The target is a VRR-NUC domain-containing protein.

Target sequence: MRIRRKAFSFDRDGYVPTEHEEQAQLIRMVNAAFPRDVAALLWAIPNGGGRHIKTAVDLKREGVRAGVPDLMFAYPHKGYAGLFIEMKRRKGGRISEEQKRYIELLRAQSYAVVVCKGCDEAFRAITSYLGRDAA

Starting nanobody, numbered sequentially along the chain: EVQLVESGGGLVQAGESLRLSCAASGSISNAIYVGWYRQPPGKQREGVAAIFHNGNTMYAESVKGRFAISKANAKNTVYLQMNSLRPEDTAVYYCKVMRGSGSYWGQGTQVTVSS

Backbone model:
Amino acid sequence: MRIRRKAFSFDRDGYVPTEHEEQAQLIRMVNAAFPRDVAALLWAIPNGGGRHIKTAVDLKREGVRAGVPDLMFAYPHKGYAGLFIEMKRRKGGRISEEQKRYIELLRAQSYAVVVCKGCDEAFRAITSYLGRDAA
Amino acid sequence: EVQLVESGGGLVQAGESLRLSCAASGSISNAIYVGWYRQPPGKQREGVAAIFHNGNTMYAESVKGRFAISKANAKNTVYLQMNSLRPEDTAVYYCKVMRGSGSYWGQGTQVTVSS
Repeated sequence: MRIRRKAFSFDRDGYVPTEHEEQAQLIRMVNAAFPRDVAALLWAIPNGGGRHIKTAVDLKREGVRAGVPDLMFAYPHKGYAGLFIEMKRRKGGRISEEQKRYIELLRAQSYAVVVCKGCDEAFRAITSYLGRDAA
Repeated sequence: EVQLVESGGGLVQAGESLRLSCAASGSISNAIYVGWYRQPPGKQREGVAAIFHNGNTMYAESVKGRFAISKANAKNTVYLQMNSLRPEDTAVYYCKVMRGSGSYWGQGTQVTVSS
């Protein structure tokens, strides 16, 4: 089974990593780049994962909601209550109407929300949120 | 914008060492990370090594223990020390610098390892 073949991002070879591959790479980069207690505040929001035995009804009853962003960085900073990240592939990937609704809801509650095409964009977003870039 | 120029590639025998250099036209002291990628013949570009702003490093499993990334901020230069080279290390090696404004890539330097 071919789940992942590279540790870092691609840009010119025609292969476009899946959202899962991009998210996994982002987690590795964040774990390497930040103190453990900071990195631990970045976590995935469940989207119906785990074993295939649960139904969509069961997941909805347990609070899984369509359109919620993929990742939460539970680190209040710069007047924001935290940072939500919606991961997309580097090519393709659309923002659904449900995702747009949640982006608006979260921003109205003083969360930062970013949509990122690939792990590089997401990593830059986290670093900028923390104030560690020159630009 | 940052311009990156790699050097130090060449043809070597298996088991030998090479040191790659990547000269940056601008400061790398405030880079989010700097790193090396490679593209083997007929294959996708893959990550090799990175050094993050906090000094922590990350390596591809296939090169751990053999390669070492470093940077000299005063010289705006990133290095890759490649020891115990193998034929499968044959690739074009690219330098990458990530800043808040985006990622910048060099044009690459060829490394060929013959058995």

All structures and outcomes described here were computed from predicted complexes, and none was measured.

## Variant 1: N56I/S103I

N56I/S103I was predicted to bind far more weakly than the starting design. In the binder's CDR2, N56 had hydrogen-bonded to the backbone of target A32, which an isoleucine side chain cannot do. S103, in CDR3, had only grazed target D120 and R124. The variant could not be placed reliably, so the missing bond is only a plausible cause.

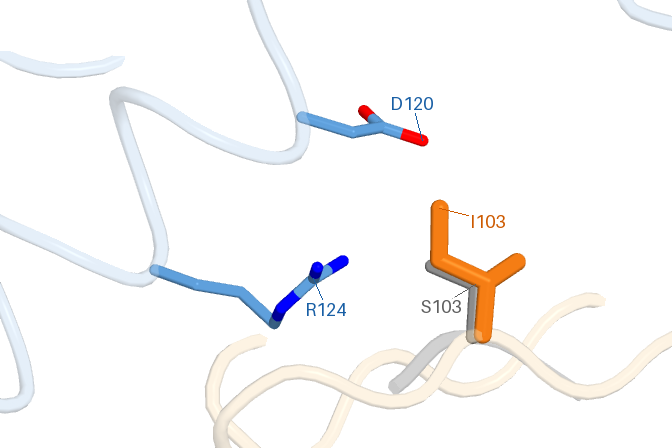
S103I overlaid on the earlier pose near target D120 and R124, with the old side chain gray, the new one orange and target residues blue. Only one of the repeated predictions is pictured each time, with dashes for its possible hydrogen bonds; the text goes by what most predictions agree on, which may be fewer bonds.

## Variant 2: Y33Q/F52I

Y33Q/F52I came out far behind in the prediction, with no dependable binding geometry. Binder Y33 in CDR1 and F52 in CDR2 had both rested against target M29 and F123, with F52 also covering target A32 and A33. Removing both rings probably left this hydrophobic patch poorly covered.

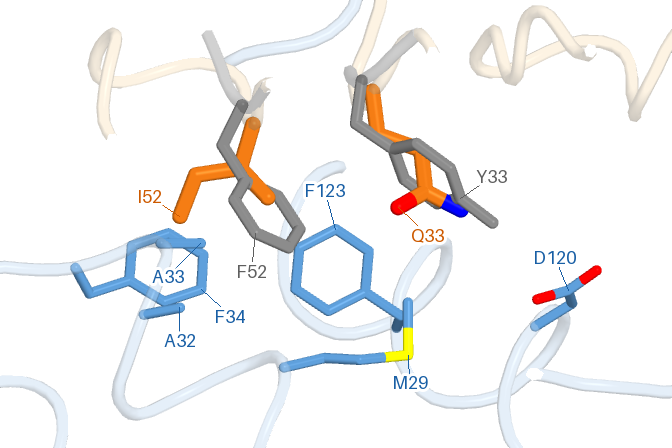
Y33Q/F52I overlaid on the earlier pose near target M29, A32, A33 and F123.

## Variant 3: M58S/M98Q

The M58S/M98Q pair was predicted to be strongly deleterious. Binder M58 in CDR2 had lain against target F8 and R28, and M98 in CDR3 against target D120 and R124. Even charged side chains offer nonpolar carbon to lean on, and polar replacements may have used it less well. No trustworthy complex emerged to confirm this.

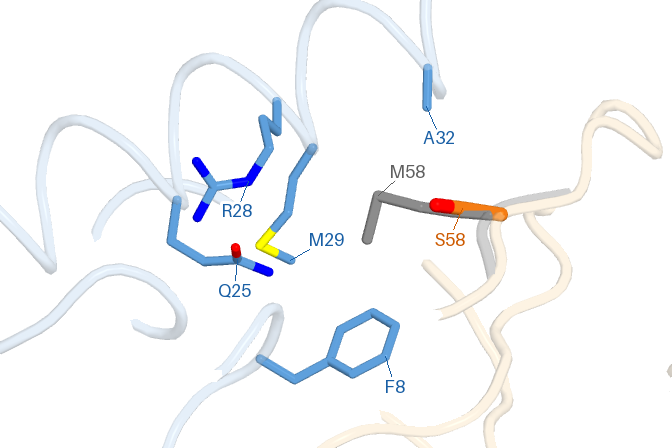
M58S overlaid on the earlier pose near target F8, R28 and M29.

## Variant 4: I32L/S101E

I32L/S101E was predicted to bind far more tightly and became the best design so far. In CDR1, leucine met the same target residues as isoleucine had: F123, R124 and T127, along one helix. Binder position 101 made no lasting contact before or after, and framework Y37 lost its contact with target F8. These contacts do not explain the gain, and neither replacement can be credited alone.

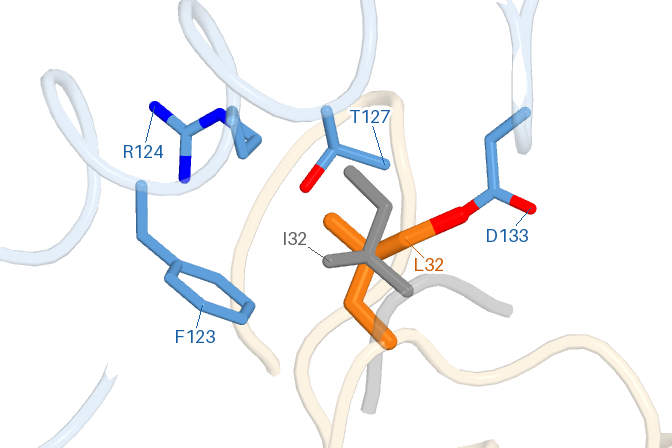
I32L beside target F123, R124 and T127.

## Variant 5: M58F/R99N

With M58F/R99N, predicted binding fell far below that of the best design so far. Binder M58 had by now settled against target R28 and M29, while R99 in CDR3 only brushed target R124. A rigid ring may have fitted poorly where methionine could flex, but the variant's placement was too uncertain to tell.

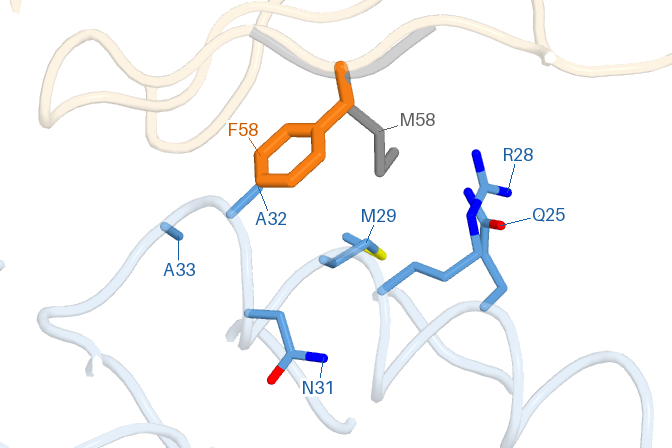
M58F overlaid on the earlier pose near target R28, M29 and A32.

## Variant 6: Y33H/S103D

Y33H/S103D was predicted to bind much more weakly. Histidine kept the contacts with target M29 and F123 but lacked the hydrogen bond that binder Y33 had been making to target D120. Binder D103 formed a salt bridge with target R124, at the price of sitting near the like charge of D120. Binder R99 gained a backbone hydrogen bond with R124, while M98 lost contact with it. The new bonds apparently did not offset the losses and the repulsion.

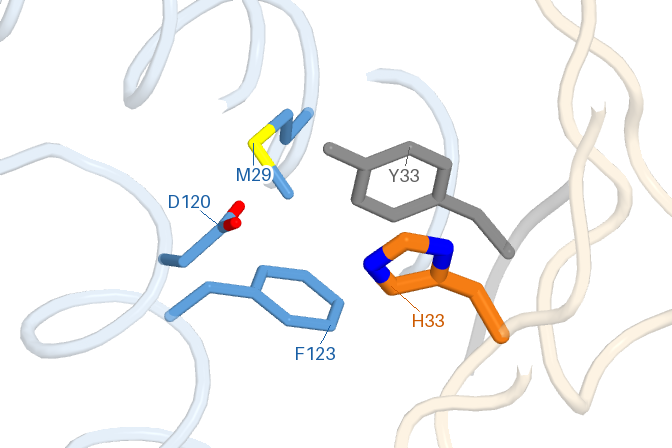
Y33H beside target M29, D120 and F123.

## Variant 7: N54L/M58V

The prediction put N54L/M58V far behind and gave it no credible docking. Binder N54 in CDR2 had hydrogen-bonded to the backbone of target A32 and A33, at the end of a helix. Such exposed backbone suits an amide, and leucine offers it no polar partner. Valine also shortened the side chain facing target R28 and M29.

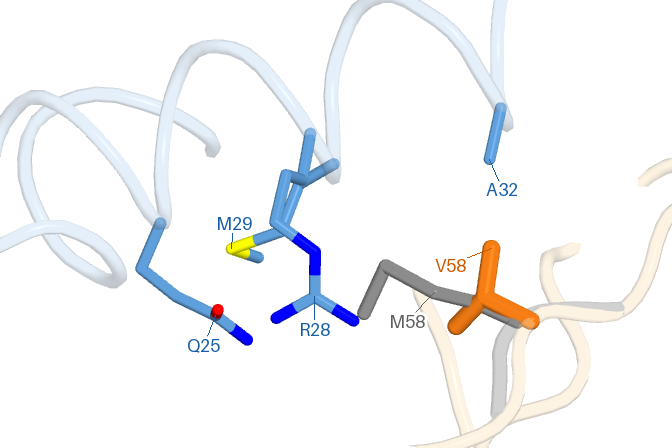
M58V overlaid on the earlier pose near target R28, M29 and A32.

## Variant 8: Y33F/G102Y

Y33F/G102Y was predicted to be highly deleterious, and its position on the target was unresolved. Phenylalanine lacks the hydroxyl with which binder Y33 could bond to target D120. Tyrosine at 102 added bulk to CDR3 where glycine had scarcely reached target R124. Either replacement could have been responsible.

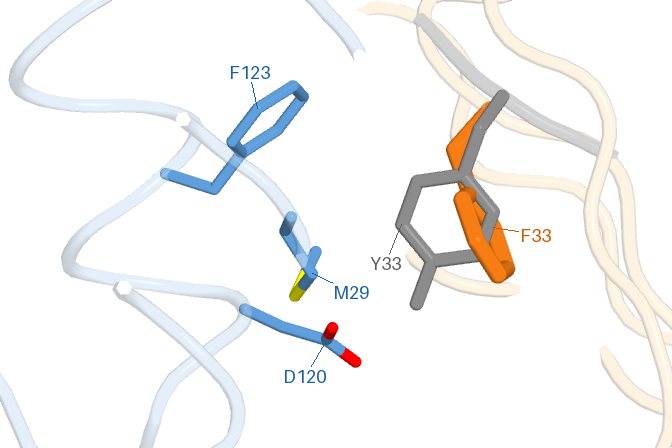
Y33F overlaid on the earlier pose near target M29, D120 and F123.

## Variant 9: L32I/F52Y

Predicted binding was far weaker for L32I/F52Y, which found no reliable pose. The first replacement restored the starting residue opposite target F123, R124 and T127. The second added a hydroxyl to the ring lying among target M29, A32, A33 and F123. Burying a polar group there could be costly, although the reversion may also have contributed.

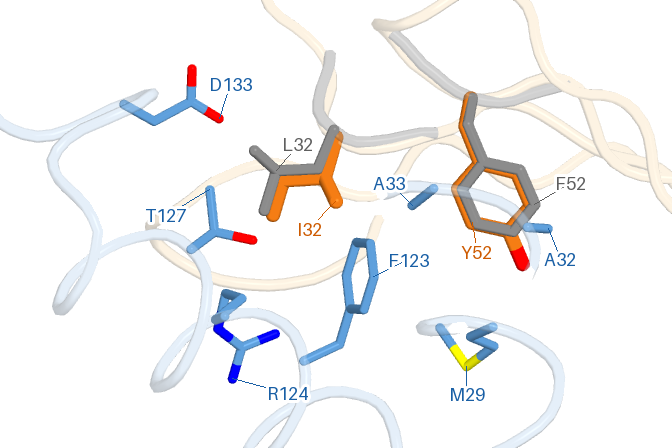
L32I/F52Y overlaid on the earlier pose near target M29, A33, F123, R124 and T127.

## Variant 10: H53F/G100S

H53F/G100S came out ahead in the prediction and became the best design so far. Binder H53 in CDR2 had made no consistent contact, whereas phenylalanine reached target A33, F34 and F123 as the binder shifted. Serine at 100 in CDR3 only skimmed target R124, as glycine had. Wider coverage of the hydrophobic patch is the likeliest explanation, though the replacements were not tested separately.

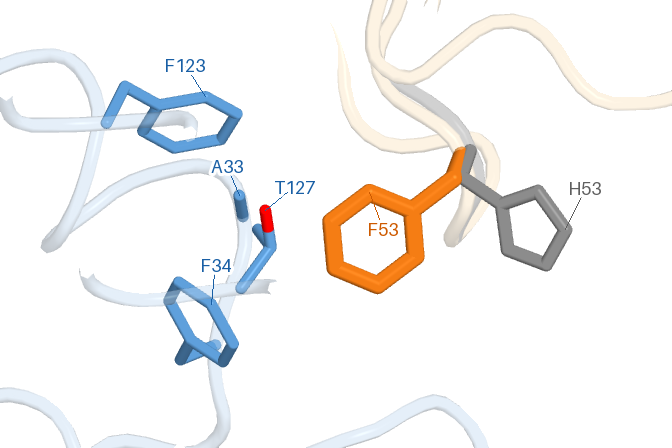
H53F near target A33, F34 and F123, with the old binder overlaid on the new pose.

## Variant 11: M58I/M98F

M58I/M98F was predicted to be beneficial, and both replacements were carried forward. Isoleucine only lightly touched target Q25, R28 and A32, where methionine had lain against R28 and M29. Binder F98 kept the contacts with target D120 and R124 but not the one with F123. Meanwhile, binder L32 regained contact with F123, and Y33 pressed against D120. The benefit may therefore have come from neighbours settling into a better fit.

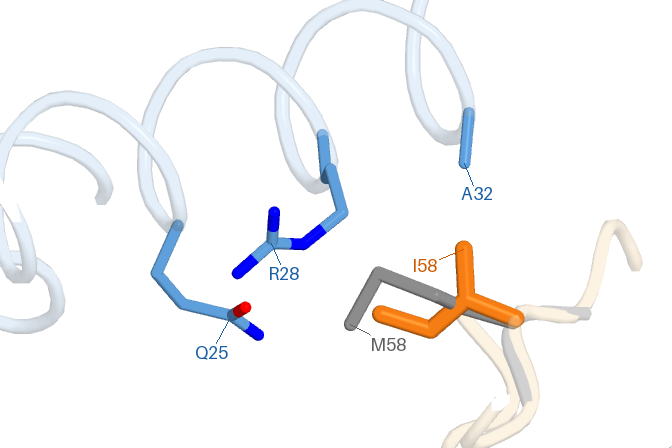
M58I near target Q25, R28 and A32, with the old binder overlaid on the new pose.

## Variant 12: N54G/N56L

N54G/N56L was predicted to bind far more weakly than the best design so far. It removed both CDR2 amides that had bonded to the target backbone, N54 at A32 and A33 and N56 at A32. No convincing complex was obtained, consistent with these bonds holding the loop against the helix end.

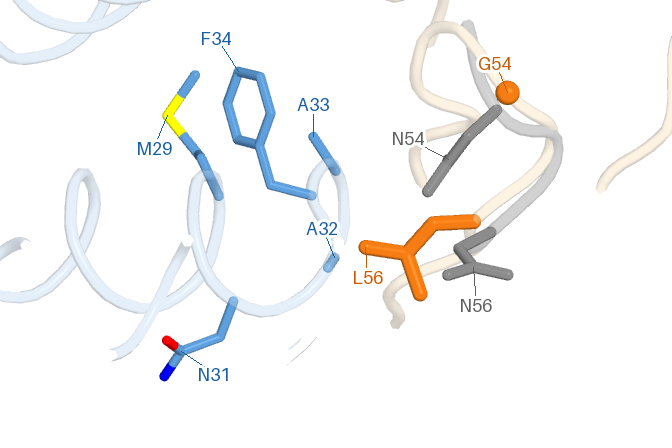
N54G/N56L overlaid on the earlier pose near target A32 and A33.

## Variant 13: A31P/Y33R

A31P/Y33R fell far behind in the prediction, without a settled placement. Arginine might in principle pair with target D120, but it probably could not reproduce the fit of the tyrosine ring against target M29 and F123. Binder A31 had made no persistent contact, although proline there could have distorted CDR1.

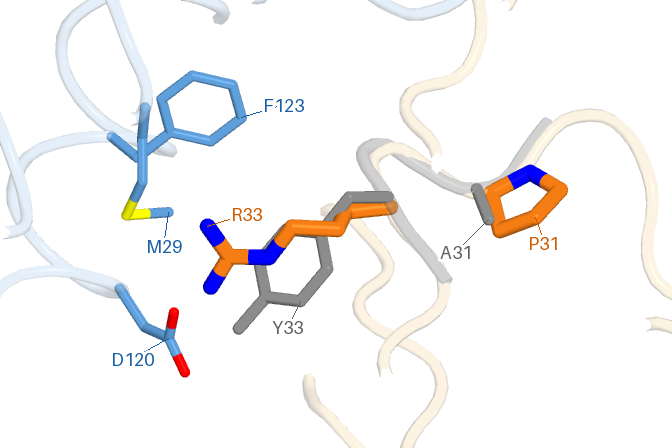
A31P/Y33R overlaid on the earlier pose near target M29, D120 and F123.

## Variant 14: N54Y/S100D

N54Y/S100D was predicted to bind more weakly. Tyrosine gave up the bonds to target A32 and A33 and instead bonded to the backbone of R132 and A135 in the target's tail. Binder D100 made a salt bridge with R132 and a backbone hydrogen bond with target R124, where serine had made only glancing contacts. Binder N30 also bonded to R132, and F53 reached target T127. Contacts with a possibly mobile tail may have been worth less than those lost at the helix end.

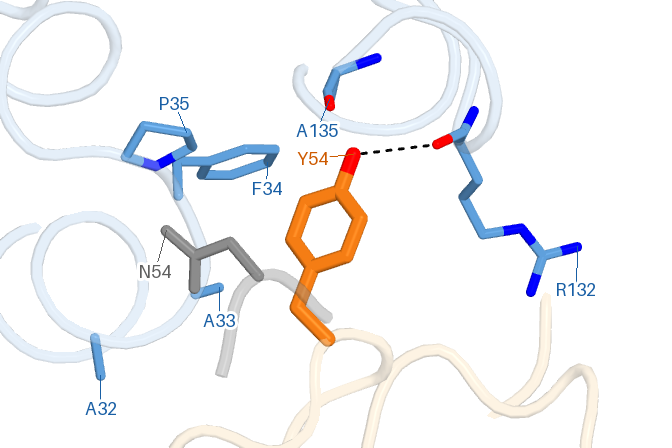
N54Y among target A32, A33, R132 and A135.

## Variant 15: Y33K/F53S

The Y33K/F53S combination was predicted to be severely deleterious and yielded no dependable pose. Lysine replaced the ring that had lain against target M29, D120 and F123, and serine the one against target A33 and F34. A positive charge near D120 presumably could not make up for so much lost nonpolar surface.

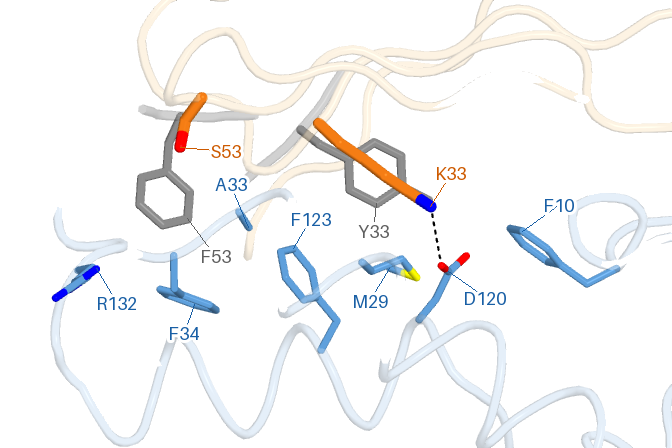
Y33K/F53S with target M29, A33, F34, D120 and F123.

## Variant 16: F52V/G102W

For F52V/G102W, the model predicted much weaker binding in a different pose. Binder residue 52 left target M29, A32, A33 and F123 and ended up against target Y15 and E21. Tryptophan at 102 found no stable partner, where glycine had grazed target R124. Valine may have been too small to anchor the original pose, or tryptophan too large to fit it.

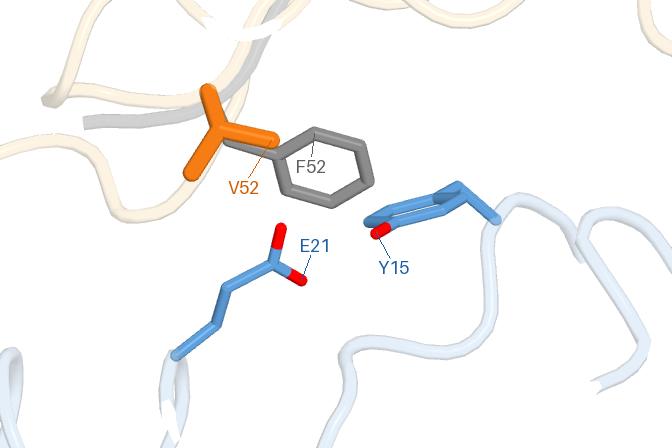
F52V near target Y15 and E21, with the old binder overlaid on the new pose.

## Variant 17: K96E/F98L

K96E/F98L came out far behind in the prediction. Binder K96 in CDR3 had formed a salt bridge with target D120, so glutamate would turn an attraction into a repulsion. Leucine also removed the ring lying against target D120 and R124. Charge reversal is the more obvious suspect, but the complex was too uncertain to show it.

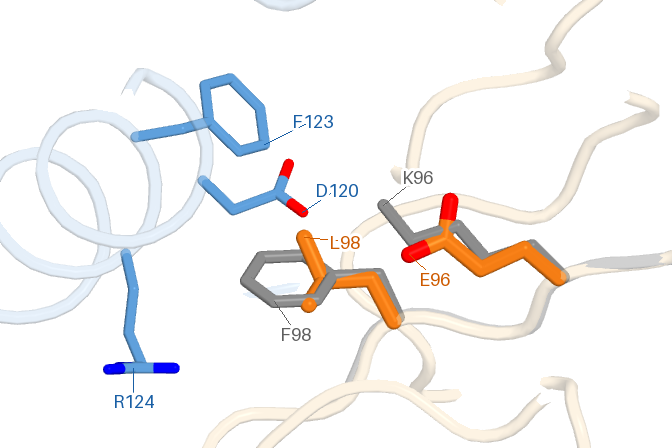
K96E/F98L overlaid on the earlier pose near target D120, F123 and R124.

## Variant 18: S29V/F52I

S29V/F52I was predicted to bind far more weakly. Binder position 29 in CDR1 had no regular contact as either residue. Isoleucine at 52 kept only target A33, losing M29, A32 and F123. The binder shifted, and its L32 lost contact with target T127. As with valine, a branched aliphatic side chain seemed unable to span the patch as phenylalanine had.

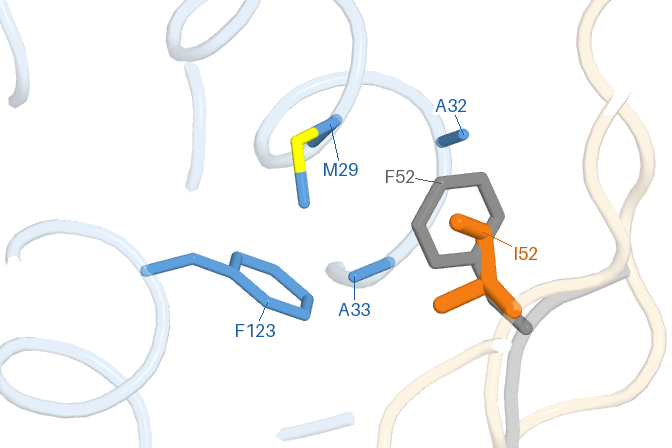
F52I beside target M29, A32, A33 and F123.

## The final design and what the target favors

The best design overall was variant 11, carrying I32L/H53F/M58I/M98F/G100S/S101E. It had a confidently modelled interface and was predicted to bind far more tightly than the starting nanobody.

Final sequence: EVQLVESGGGLVQAGESLRLSCAASGSISNALYVGWYRQPPGKQREGVAAIFFNGNTIYAESVKGRFAISKANAKNTVYLQMNSLRPEDTAVYYCKVFRSEGSYWGQGTQVTVSS

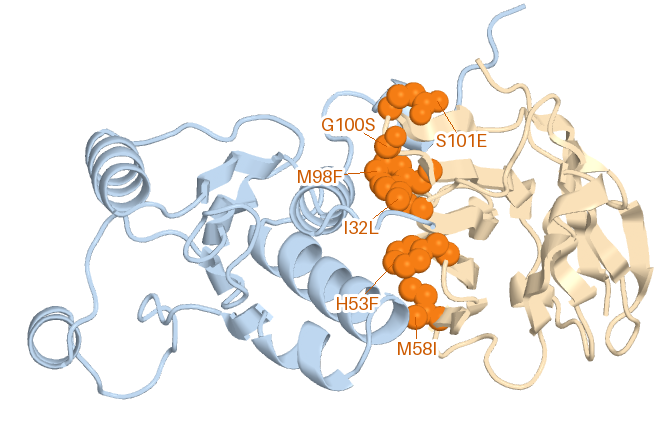
The whole final complex, with the target pale blue, the binder pale orange and the side chains that differ from the start as orange spheres.

Because replacements always came in pairs, preferences at single positions remain inferences. The predictions favored aromatic cover for the hydrophobic patch formed by target M29, A32, A33, F34 and F123, with binder F52 at its centre and F53 extending toward F34. Tyrosine suited binder position 33, where it could both lie against this patch and hydrogen-bond to target D120.

Along the helix bearing target D120, F123, R124 and T127, the favored binder residues were leucine at 32, phenylalanine at 98 and lysine at 96, whose positive charge paired with D120. At the end of the other helix, the backbone of target A32 and A33 was best met by the amides of binder N54 and N56. Framework Q44 added a contact with target Y15 but was never varied. Binder I58, S100 and E101 were retained without a clear contact role.

The predictions argued against replacing the rings at binder positions 33 and 52, even conservatively, against giving up the CDR2 asparagines, and against placing acidic side chains close to target D120. Large aromatics at binder position 102 appeared only in variants that fell behind, and new salt bridges at the edge did not rescue designs that had lost central hydrogen bonds.